User: The target is the phenylacetate-CoA oxygenase subunit PaaC from Bacteroidota: MKKDLYNFAIRMGDTSWILSHRLCELCSYGPFLEEDLAMTNIGLDHIGQSEEWLKYAAELSDENIDADFLAYRRKEKEYRNVQLVEFPNEDFAYVVVRQFFMDVYNYLLYSKLTNSKDTTFAAIAQKSLKEVRYHLRHSSNWMVRLGDGTSESHERLQNAVNDLWFYTGDLFVMPESEQNLAKDGIIPDLAGLESDWNKMVMEVFNEAGMQKPEYEVLASGSFDGQHTEYMGFMLCEFQYLPNMLQDAKW

The starting design is a 66-residue minibinder: MRRLRDFFRREGMPNFRMFRLFLRDFLDFLRENRDADDEEFERAFDDFLDEMEDRFRDEYRRHLGR

Predicted starting complex, target first:
């Protein structure tokens, strides 16, 4: 139970943590100043969500650690974020599609988590759900704007959909620890969210003029610490100084 | 001219407090410069990054000196 709660809190905290870094890479590259403002605010929301999840994970640990240690001091194989959030910001269409896929997932997940039998999970979800609703509205609107825009914006959006779809399967795979939490009413059945996620995504795709790509096999393995080639580069960027100071007196 | 990505690569974000500090100051920067033309914005952004670099060094010294 306590270890299962820790593992899920880590998954949630790491996912928002890595996504926040991708969002903040775009603070000066958005198509408009108002988009830089929006992405920065969405990034701050994810930083806050990550900190709440990682604070709880640290409390559930029997070790003398805190949220900052979990965010900055673990090795790549110890992170449990979904692989989708690791994908680089190739252009604005990739940012929009990645965010949209995550926003639909988070909306469905946090909506269910508000009723968790773990009171801390429920409290985090209740606080976060309002943010996620706004994130989803924002990313959904951009999907349609780019899809209905120029032929170039449409093509770029379709390329991003084609590349990122591979990583969406990872969202719904449940290890035994999460299956246990679902049986106990602590988290929803993540595999059960997939049908509603596809329905919501296809509604936006239809409006945006996007075609669902065909894959026989989708990515998985984040629950085992398997990551894309991009994760190592991200960790080098934000762990360099903290890891150099690991043994320093505070 | 230094990019935001190069800043993150060089300085890092060693804890949640410093990451929030950066983003909140960046929000203020964006609001203060919403009417700047491209050249004005680039100069202000370079100045902003130089200021944040100095603040991060000060925070690191304070953190290490505890």
């Amino acid at each position: 139970m306590k270890k299962d709660l820790y593992n899920f809190a880590i998954r949630m905290g790491d996912t928002s943590w890595i996504l926040s870094h991708r969002l903040c890479e775009l603070c000066s590259y958005g198509p408009f100043l108002e988009e830089d403002l929006a992405m920065t605010n969405i990034g701050l929301d994810h930083i806050g969500q990550s900190e709440e999840w990682l604070k709880y994970a640290a409390e559930l640990s029997d070790e003398n650690i805190d949220a900052d240690f979990l965010a900055y001091r673990r090795k790549e194989k110890e992170y449990r974020n979904v692989q989708l959030v690791e994908f680089p910001n190739e252009d604005f269409a990739y940012v929009v599609v990645r965010q949209f896929f995550m926003d639909v997932y988070n909306y469905l997940l946090y909506s269910k988590l508000t009723n968790s039998k773990d009171t801390t999970f429920a409290a985090i979800a209740q606080k976060s759900l309002k943010e996620v609703r706004y994130h989803l509205r924002h990313s959904s609107n951009w999907m349609v704007r780019l899809g209905d825009g120029t032929s170039e914006s449409h093509e770029r959006l379709q390329n991003a959909v084609n590349d990122l779809w591979f990583y969406t399967g990872d969202l719904f795979v449940m290890p035994e620890s999460e299956q246990n939490l679902a049986k106990d009413g602590i988290i929803p059945d993540l595999a059960g969210l997939e049908s509603d996620w596809n329905k919501m995504v296809m509604e936006v795709f239809n409006e945006a003029g996007m075609q669902k790509p065909e894959y026989e096999v989708l990515a998985s393995g984040s629950f085992d610490g398997q990551h894309t080639e991009y994760m190592g580069f991200m960790l080098c960027e934000f762990q360099y100084l903290p890891n150099m100071l690991q043994d320093a007196k505070w | 001219m230094r990019r935001l990505r190069d800043f993150f690569r060089r300085e890092g974000m060693p804890n949640f407090r410093m990451f929030r500090l950066f983003l909140r100051d960046f929000l203020d920067f964006l609001r203060e410069n919403r009417d700047a033309d491209d050249e004005e914005f680039e100069r202000a952004f370079d100045d902003f990054l130089d200021e944040m670099e100095d603040r991060f060094r000060d925070e690191y010294r304070r953190h290490l000196g505890r």

Where does it sit?

Model: The binder's second helix lies along a helical face of the target, from W17 and I47 at one end to L33 and L37 at the other. Its first helix sits by target C24, E25 and E237, and its third reaches target L241 and L245. All structures and outcomes here are computational predictions, not experimental measurements.

User: Each candidate is compared with the incumbent, the best binder so far. What does F19M/F26Y do?

Model: The modelled interaction gets stronger, so this becomes the incumbent. Both positions are in the second helix. M19 keeps the old ring's contacts with target H21, C24 and I47 but gives up W17 and S20. Y26 still touches target C27, reaches T40, and forms hydrogen bonds to D36 and the S28 backbone. Its hydroxyl plausibly helps, though the two mutations share the credit.

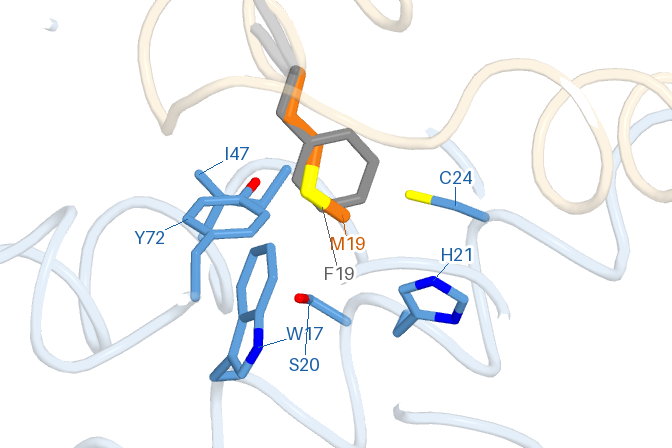
F19M is shown with the old side chain in gray, the new one in orange, and target residues including H21, C24 and I47 in blue. These views use one predicted model apiece and draw its polar contacts as dashes; the text goes by what most predictions agree on, which may be fewer bonds.

User: What about L4Q/F8Y/H63L?

Model: The set is predicted to be beneficial and is carried forward. In the first helix, Q4 keeps leucine's contact with target C27, adds E25 and hydrogen-bonds to the C24 backbone. Where F8 touches only target C24, Y8 also meets E25 and F238 and hydrogen-bonds to H21. L63, in the third helix, loses histidine's contact with target W250. The new polar bonds may explain the gain, but no mutation is isolated.

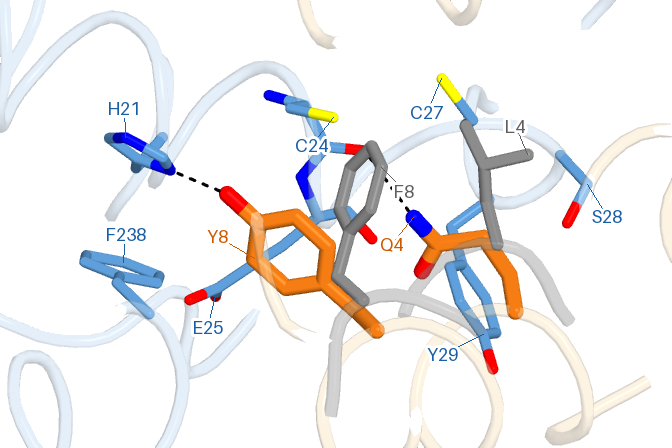
F8Y and L4Q are shown near target H21, C24, E25, C27 and F238.

User: And Y60F/R61S?

Model: The modelled interaction gets weaker, and the incumbent stays. In the third helix, Y60 rests against target L241 and W250, and R61 against W250. Neither replacement holds a lasting contact, which suggests that this helix loses a useful foothold.

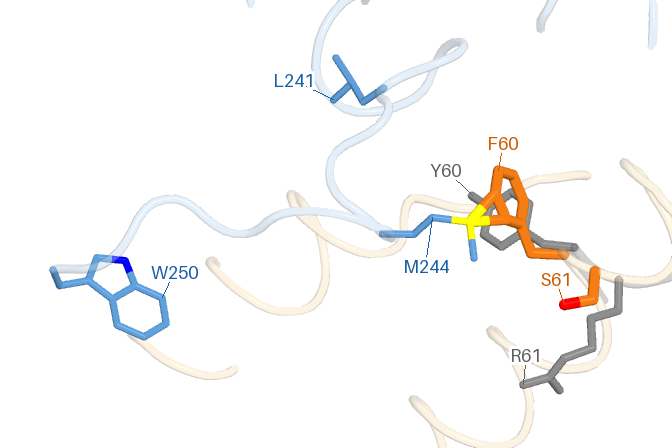
Y60F and R61S are shown with target L241, M244 and W250.

User: How does Y26F/Y60R fare?

Model: It is predicted to be strongly deleterious and is dropped. Without the hydroxyl, F26 loses the hydrogen bonds to target D36 and S28 and touches only C27. R60 gives up the tyrosine's contacts with target L241 and W250. Either loss could be responsible.

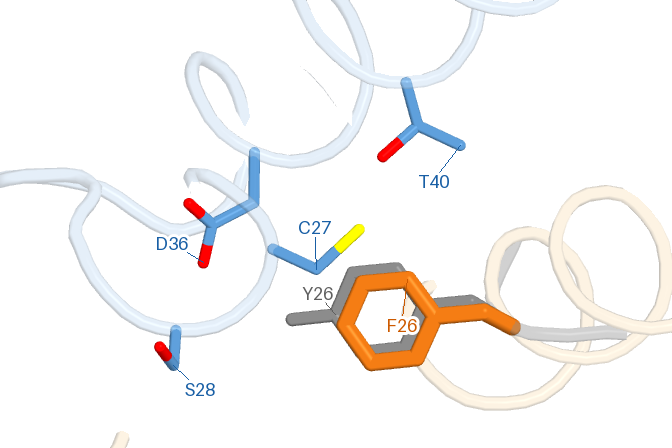
Y26F is shown with target C27, S28, D36 and T40.

User: What happens with L23F?

Model: The modelled interaction weakens, so leucine stays. At this second-helix position, both side chains touch target C24, T40, G43, L44 and I47, so the local contacts do not explain the result. The rigid ring may fit less well, and the binder's loop residue M13 does lose its backbone hydrogen bond to target F238.

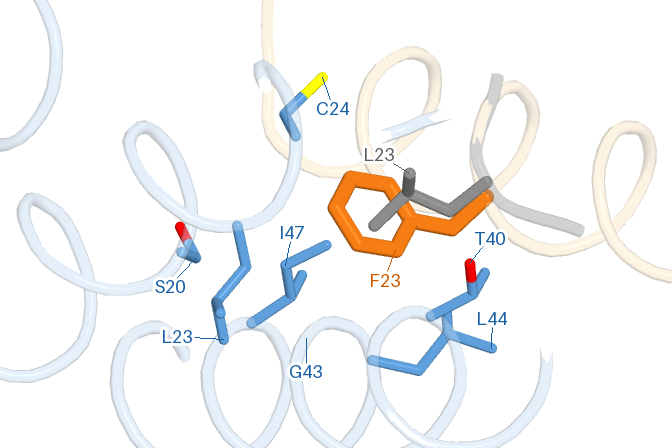
L23F is shown among target C24, T40, G43, L44 and I47.

User: And Y60F by itself?

Model: It is predicted to be strongly deleterious, and Y60 is retained. The ring still meets target L241 but trades W250 for L245, while binder Y8 and M13 both lose touch with target F238. No hydrogen bond is seen for the tyrosine hydroxyl, so its role is unclear. This mutation costs more alone than alongside R61S, a warning that effects need not add up.

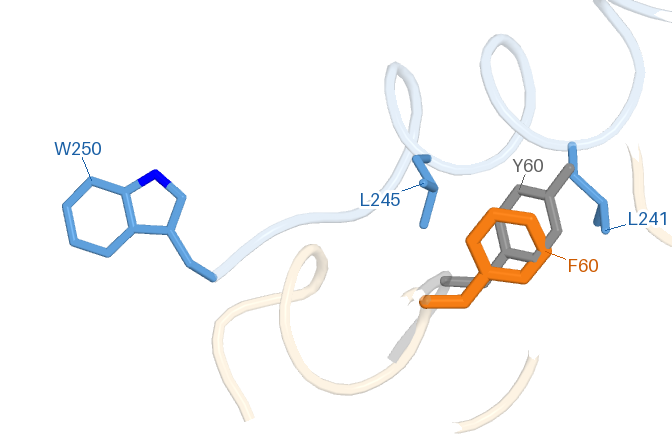
Y60F is shown with target L241, L245 and W250.

User: What does Q4I/Y26F do?

Model: The modelled interaction gets much weaker, and the pair is rejected. I4 keeps only target C27, losing E25 and the bond to the C24 backbone. F26 also keeps only C27, again without the bonds to target D36 and S28. The repeat points toward the Y26 hydroxyl, but I4 may contribute.

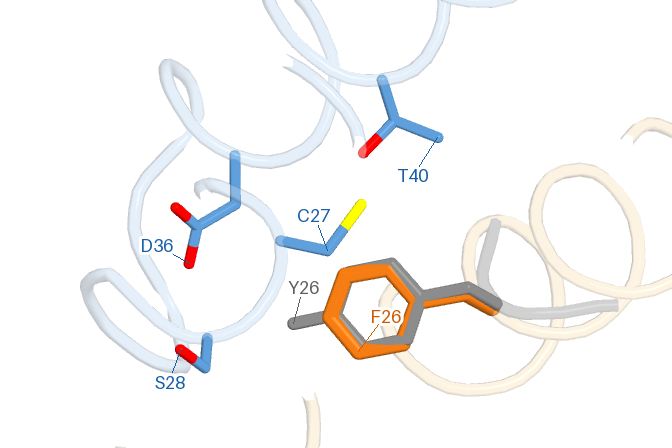
Y26F is shown beside target C27, S28, D36 and T40.

User: What about F45L?

Model: It is predicted to be highly deleterious, so F45 remains. This third-helix ring touches target S28, whereas leucine makes no lasting contact. Binder Q4 and Y8 lose contacts too, so the ring may help hold the binder's helices in position.

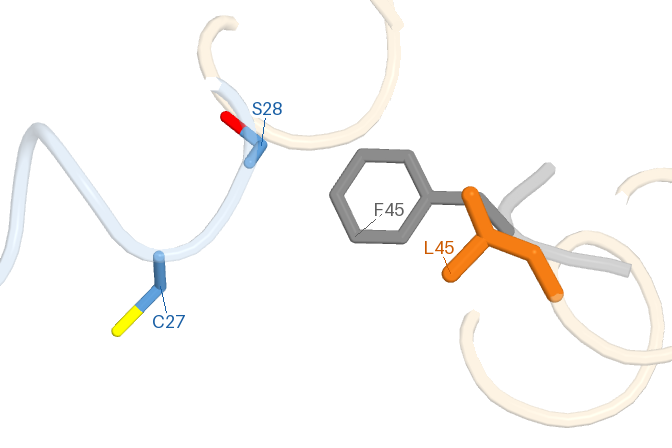
F45L is shown near target C27 and S28.

User: And N15V/L30V?

Model: The modelled interaction is far weaker, and neither mutation is kept. In the loop before the second helix, N15 touches target D68, and V15 adds W17, Y72 and a backbone hydrogen bond to D68. At the helix's far end, V30 keeps target L37 but loses leucine's reach to L33 and D36. The binder also shifts, breaking the hydrogen bonds of its Q4 and Y8. Local gains can come with a poorer overall fit.

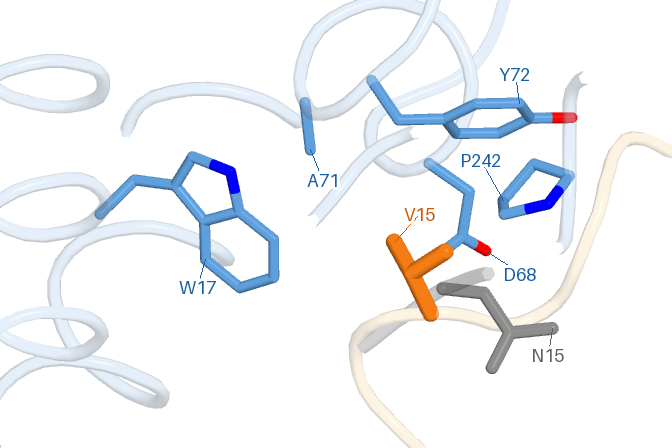
N15V is shown with target W17, D68, A71 and Y72.

User: How does L27F do?

Model: This mutation is predicted to be strongly deleterious and is discarded. In the second helix, both leucine and phenylalanine meet target L37, T40 and N41. The losses are elsewhere: binder Q4 parts from target C24 and E25, and binder Y8 from F238. The extra bulk may change how the binder seats.

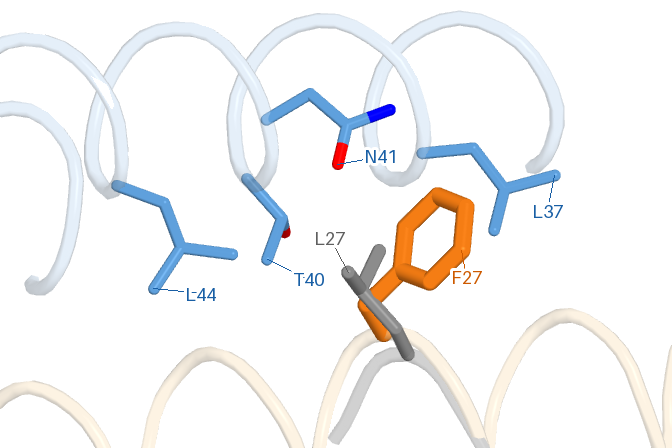
L27F is shown with target L37, T40, N41 and L44.

User: What about M1P/F16M/L21D?

Model: The modelled interaction gets weaker, leaving the incumbent in place. F16, at the start of the second helix, fills a broad target pocket. M16 keeps its contacts with W17, S50, E51, A67 and A71 there but no longer reaches I47 or L54. P1 keeps the backbone bond to target Y29 but loses S28, and position 21 has no lasting contact either way. Poorer filling by the slimmer methionine is a plausible cause, though it is not isolated.

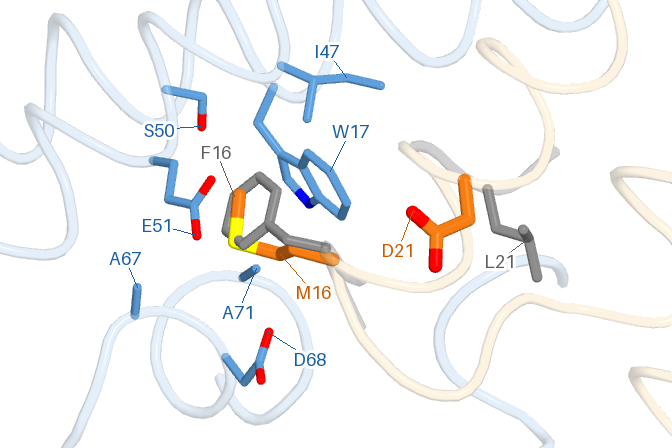
F16M and L21D are shown with target residues including W17, I47, E51 and A71.

User: And Q4H?

Model: Histidine is predicted to be deleterious and is not adopted. Like glutamine, it touches target E25 and C27 and bonds to the C24 backbone, so its own contacts offer no explanation. Elsewhere, binder M13 loses its backbone bond to target F238.

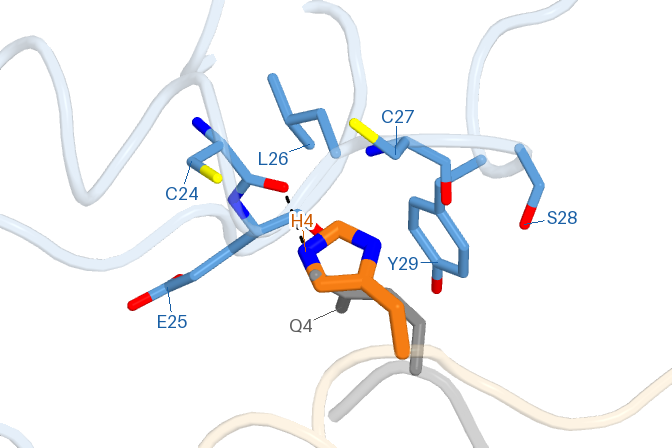
Q4H is shown with target C24, E25 and C27.

User: What does M13F/F45N do?

Model: The modelled interaction weakens sharply, so the incumbent holds. M13 nestles against target H21 and Y72 and bonds to the F238 backbone, while F13 has only a backbone bond to Y72. N45 loses target S28, as leucine does. Since F45L alone is costly, losing that ring could account for much of the drop.

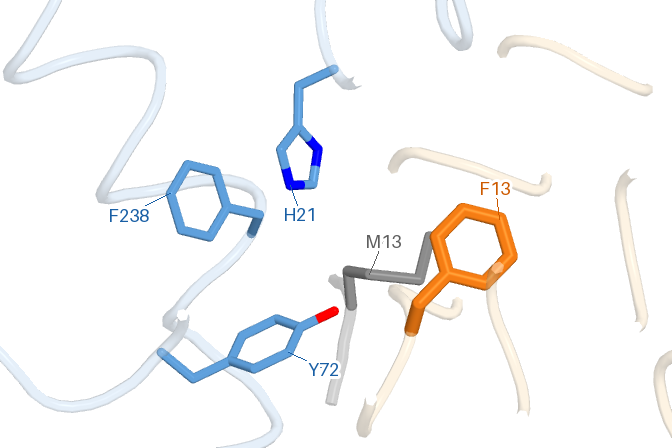
M13F is shown with target H21, Y72 and F238.

User: And M1P/F16M/Y26F?

Model: The combination is predicted to be strongly deleterious and is set aside. P1 only grazes target S28 and loses the bond to Y29, M16 again misses target I47 and L54, and F26 keeps only target C27. The drop exceeds that of M1P/F16M/L21D, again consistent with a useful Y26 hydroxyl.

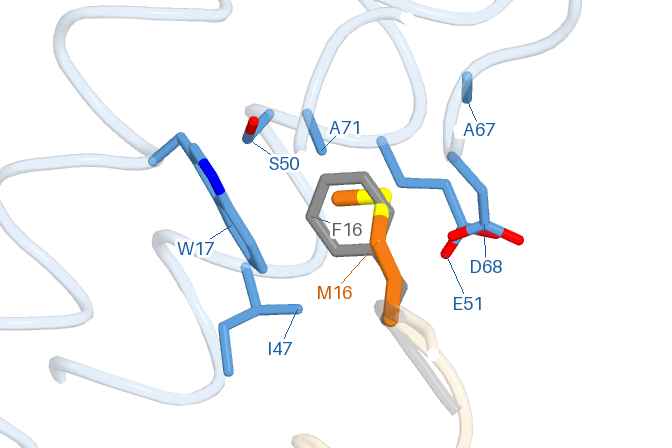
F16M is shown among target W17, I47, S50, E51, A67, D68 and A71.

User: What about Q4V?

Model: The modelled interaction gets stronger, and this is the new incumbent. V4 sits against target C24 and E25, giving up glutamine's contact with C27 and its bond to the C24 backbone. That bond therefore appears dispensable. A compact side chain may simply let the first helix settle better.

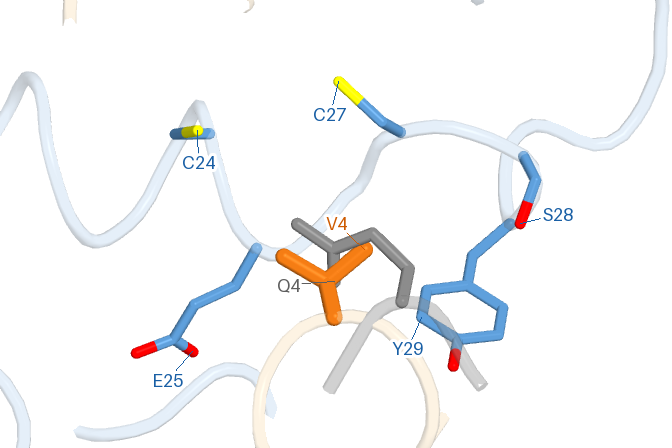
Q4V is shown with target C24, E25 and C27.

User: How does V4L/R10W fare?

Model: It is predicted to be highly deleterious, so V4 and R10 stay. L4 touches target C27 instead of C24 and E25. Further along the first helix, R10 just brushes target L241, and W10 finds no lasting partner. Binder M13 also loses target H21, Y72 and F238. The result fits a preference for a small residue at position 4, but tryptophan may share the blame.

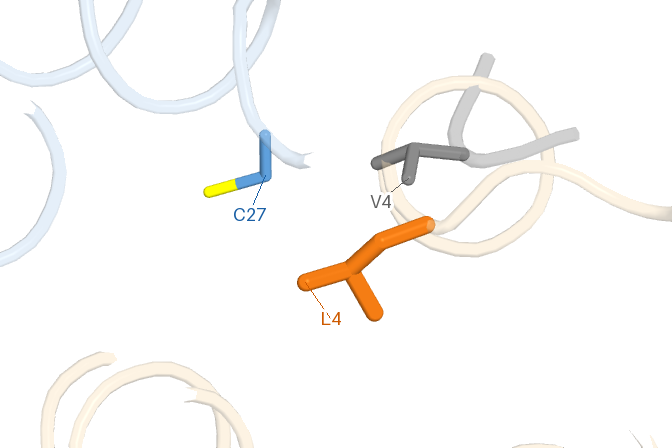
V4L is shown near target C27, with the old binder superimposed on the new pose.

User: Which design is best overall?

Model: The Q4V candidate, which differs from the start by L4V/F8Y/F19M/F26Y/H63L. Its modelled interaction is far stronger than the starting design's, and the interface is predicted with confidence.

Its sequence is: MRRVRDFYRREGMPNFRMMRLFLRDYLDFLRENRDADDEEFERAFDDFLDEMEDRFRDEYRRLLGR

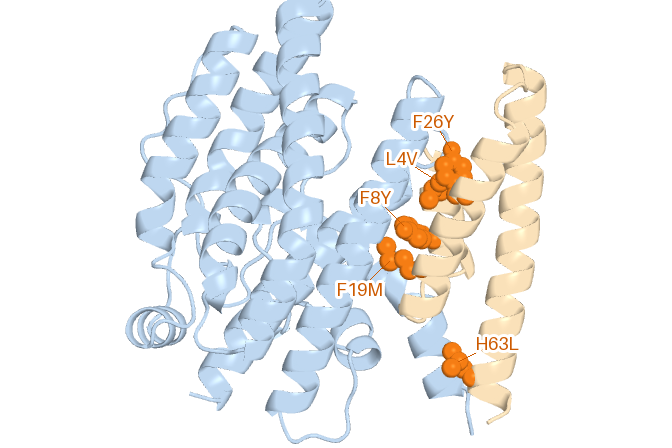
The final complex is shown with the target in pale blue, the binder in pale orange, and side chains that differ from the start as orange spheres.

User: What does this target want from a binder?

Model: The predictions favor a mostly hydrophobic second helix with well-matched side chains: F16 in the pocket around target W17, I47 and L54, M19 by target H21, and leucines at 23, 27 and 30 along the target surface from I47 to L33. Tyrosines at 8 and 26 supply hydrogen bonds to target H21, D36 and S28, although neither is tested alone.

Around that core, they favor a compact valine at 4, phenylalanine at 45 against target C27 and S28, and tyrosine at 60 by target L241. Binder M13 links to the target F238 backbone. Salt bridges join binder R5 and R9 to target E237, R20 to E51 and R34 to E34, but no candidate tests them.

The clearest mutations to avoid are phenylalanine at 23, 27 or 60, leucine at 45 and histidine at 4, each predicted to be deleterious alone. Y26F, F16M, M13F and N15V/L30V also appear only in candidates with weaker modelled interactions, though their individual effects remain uncertain.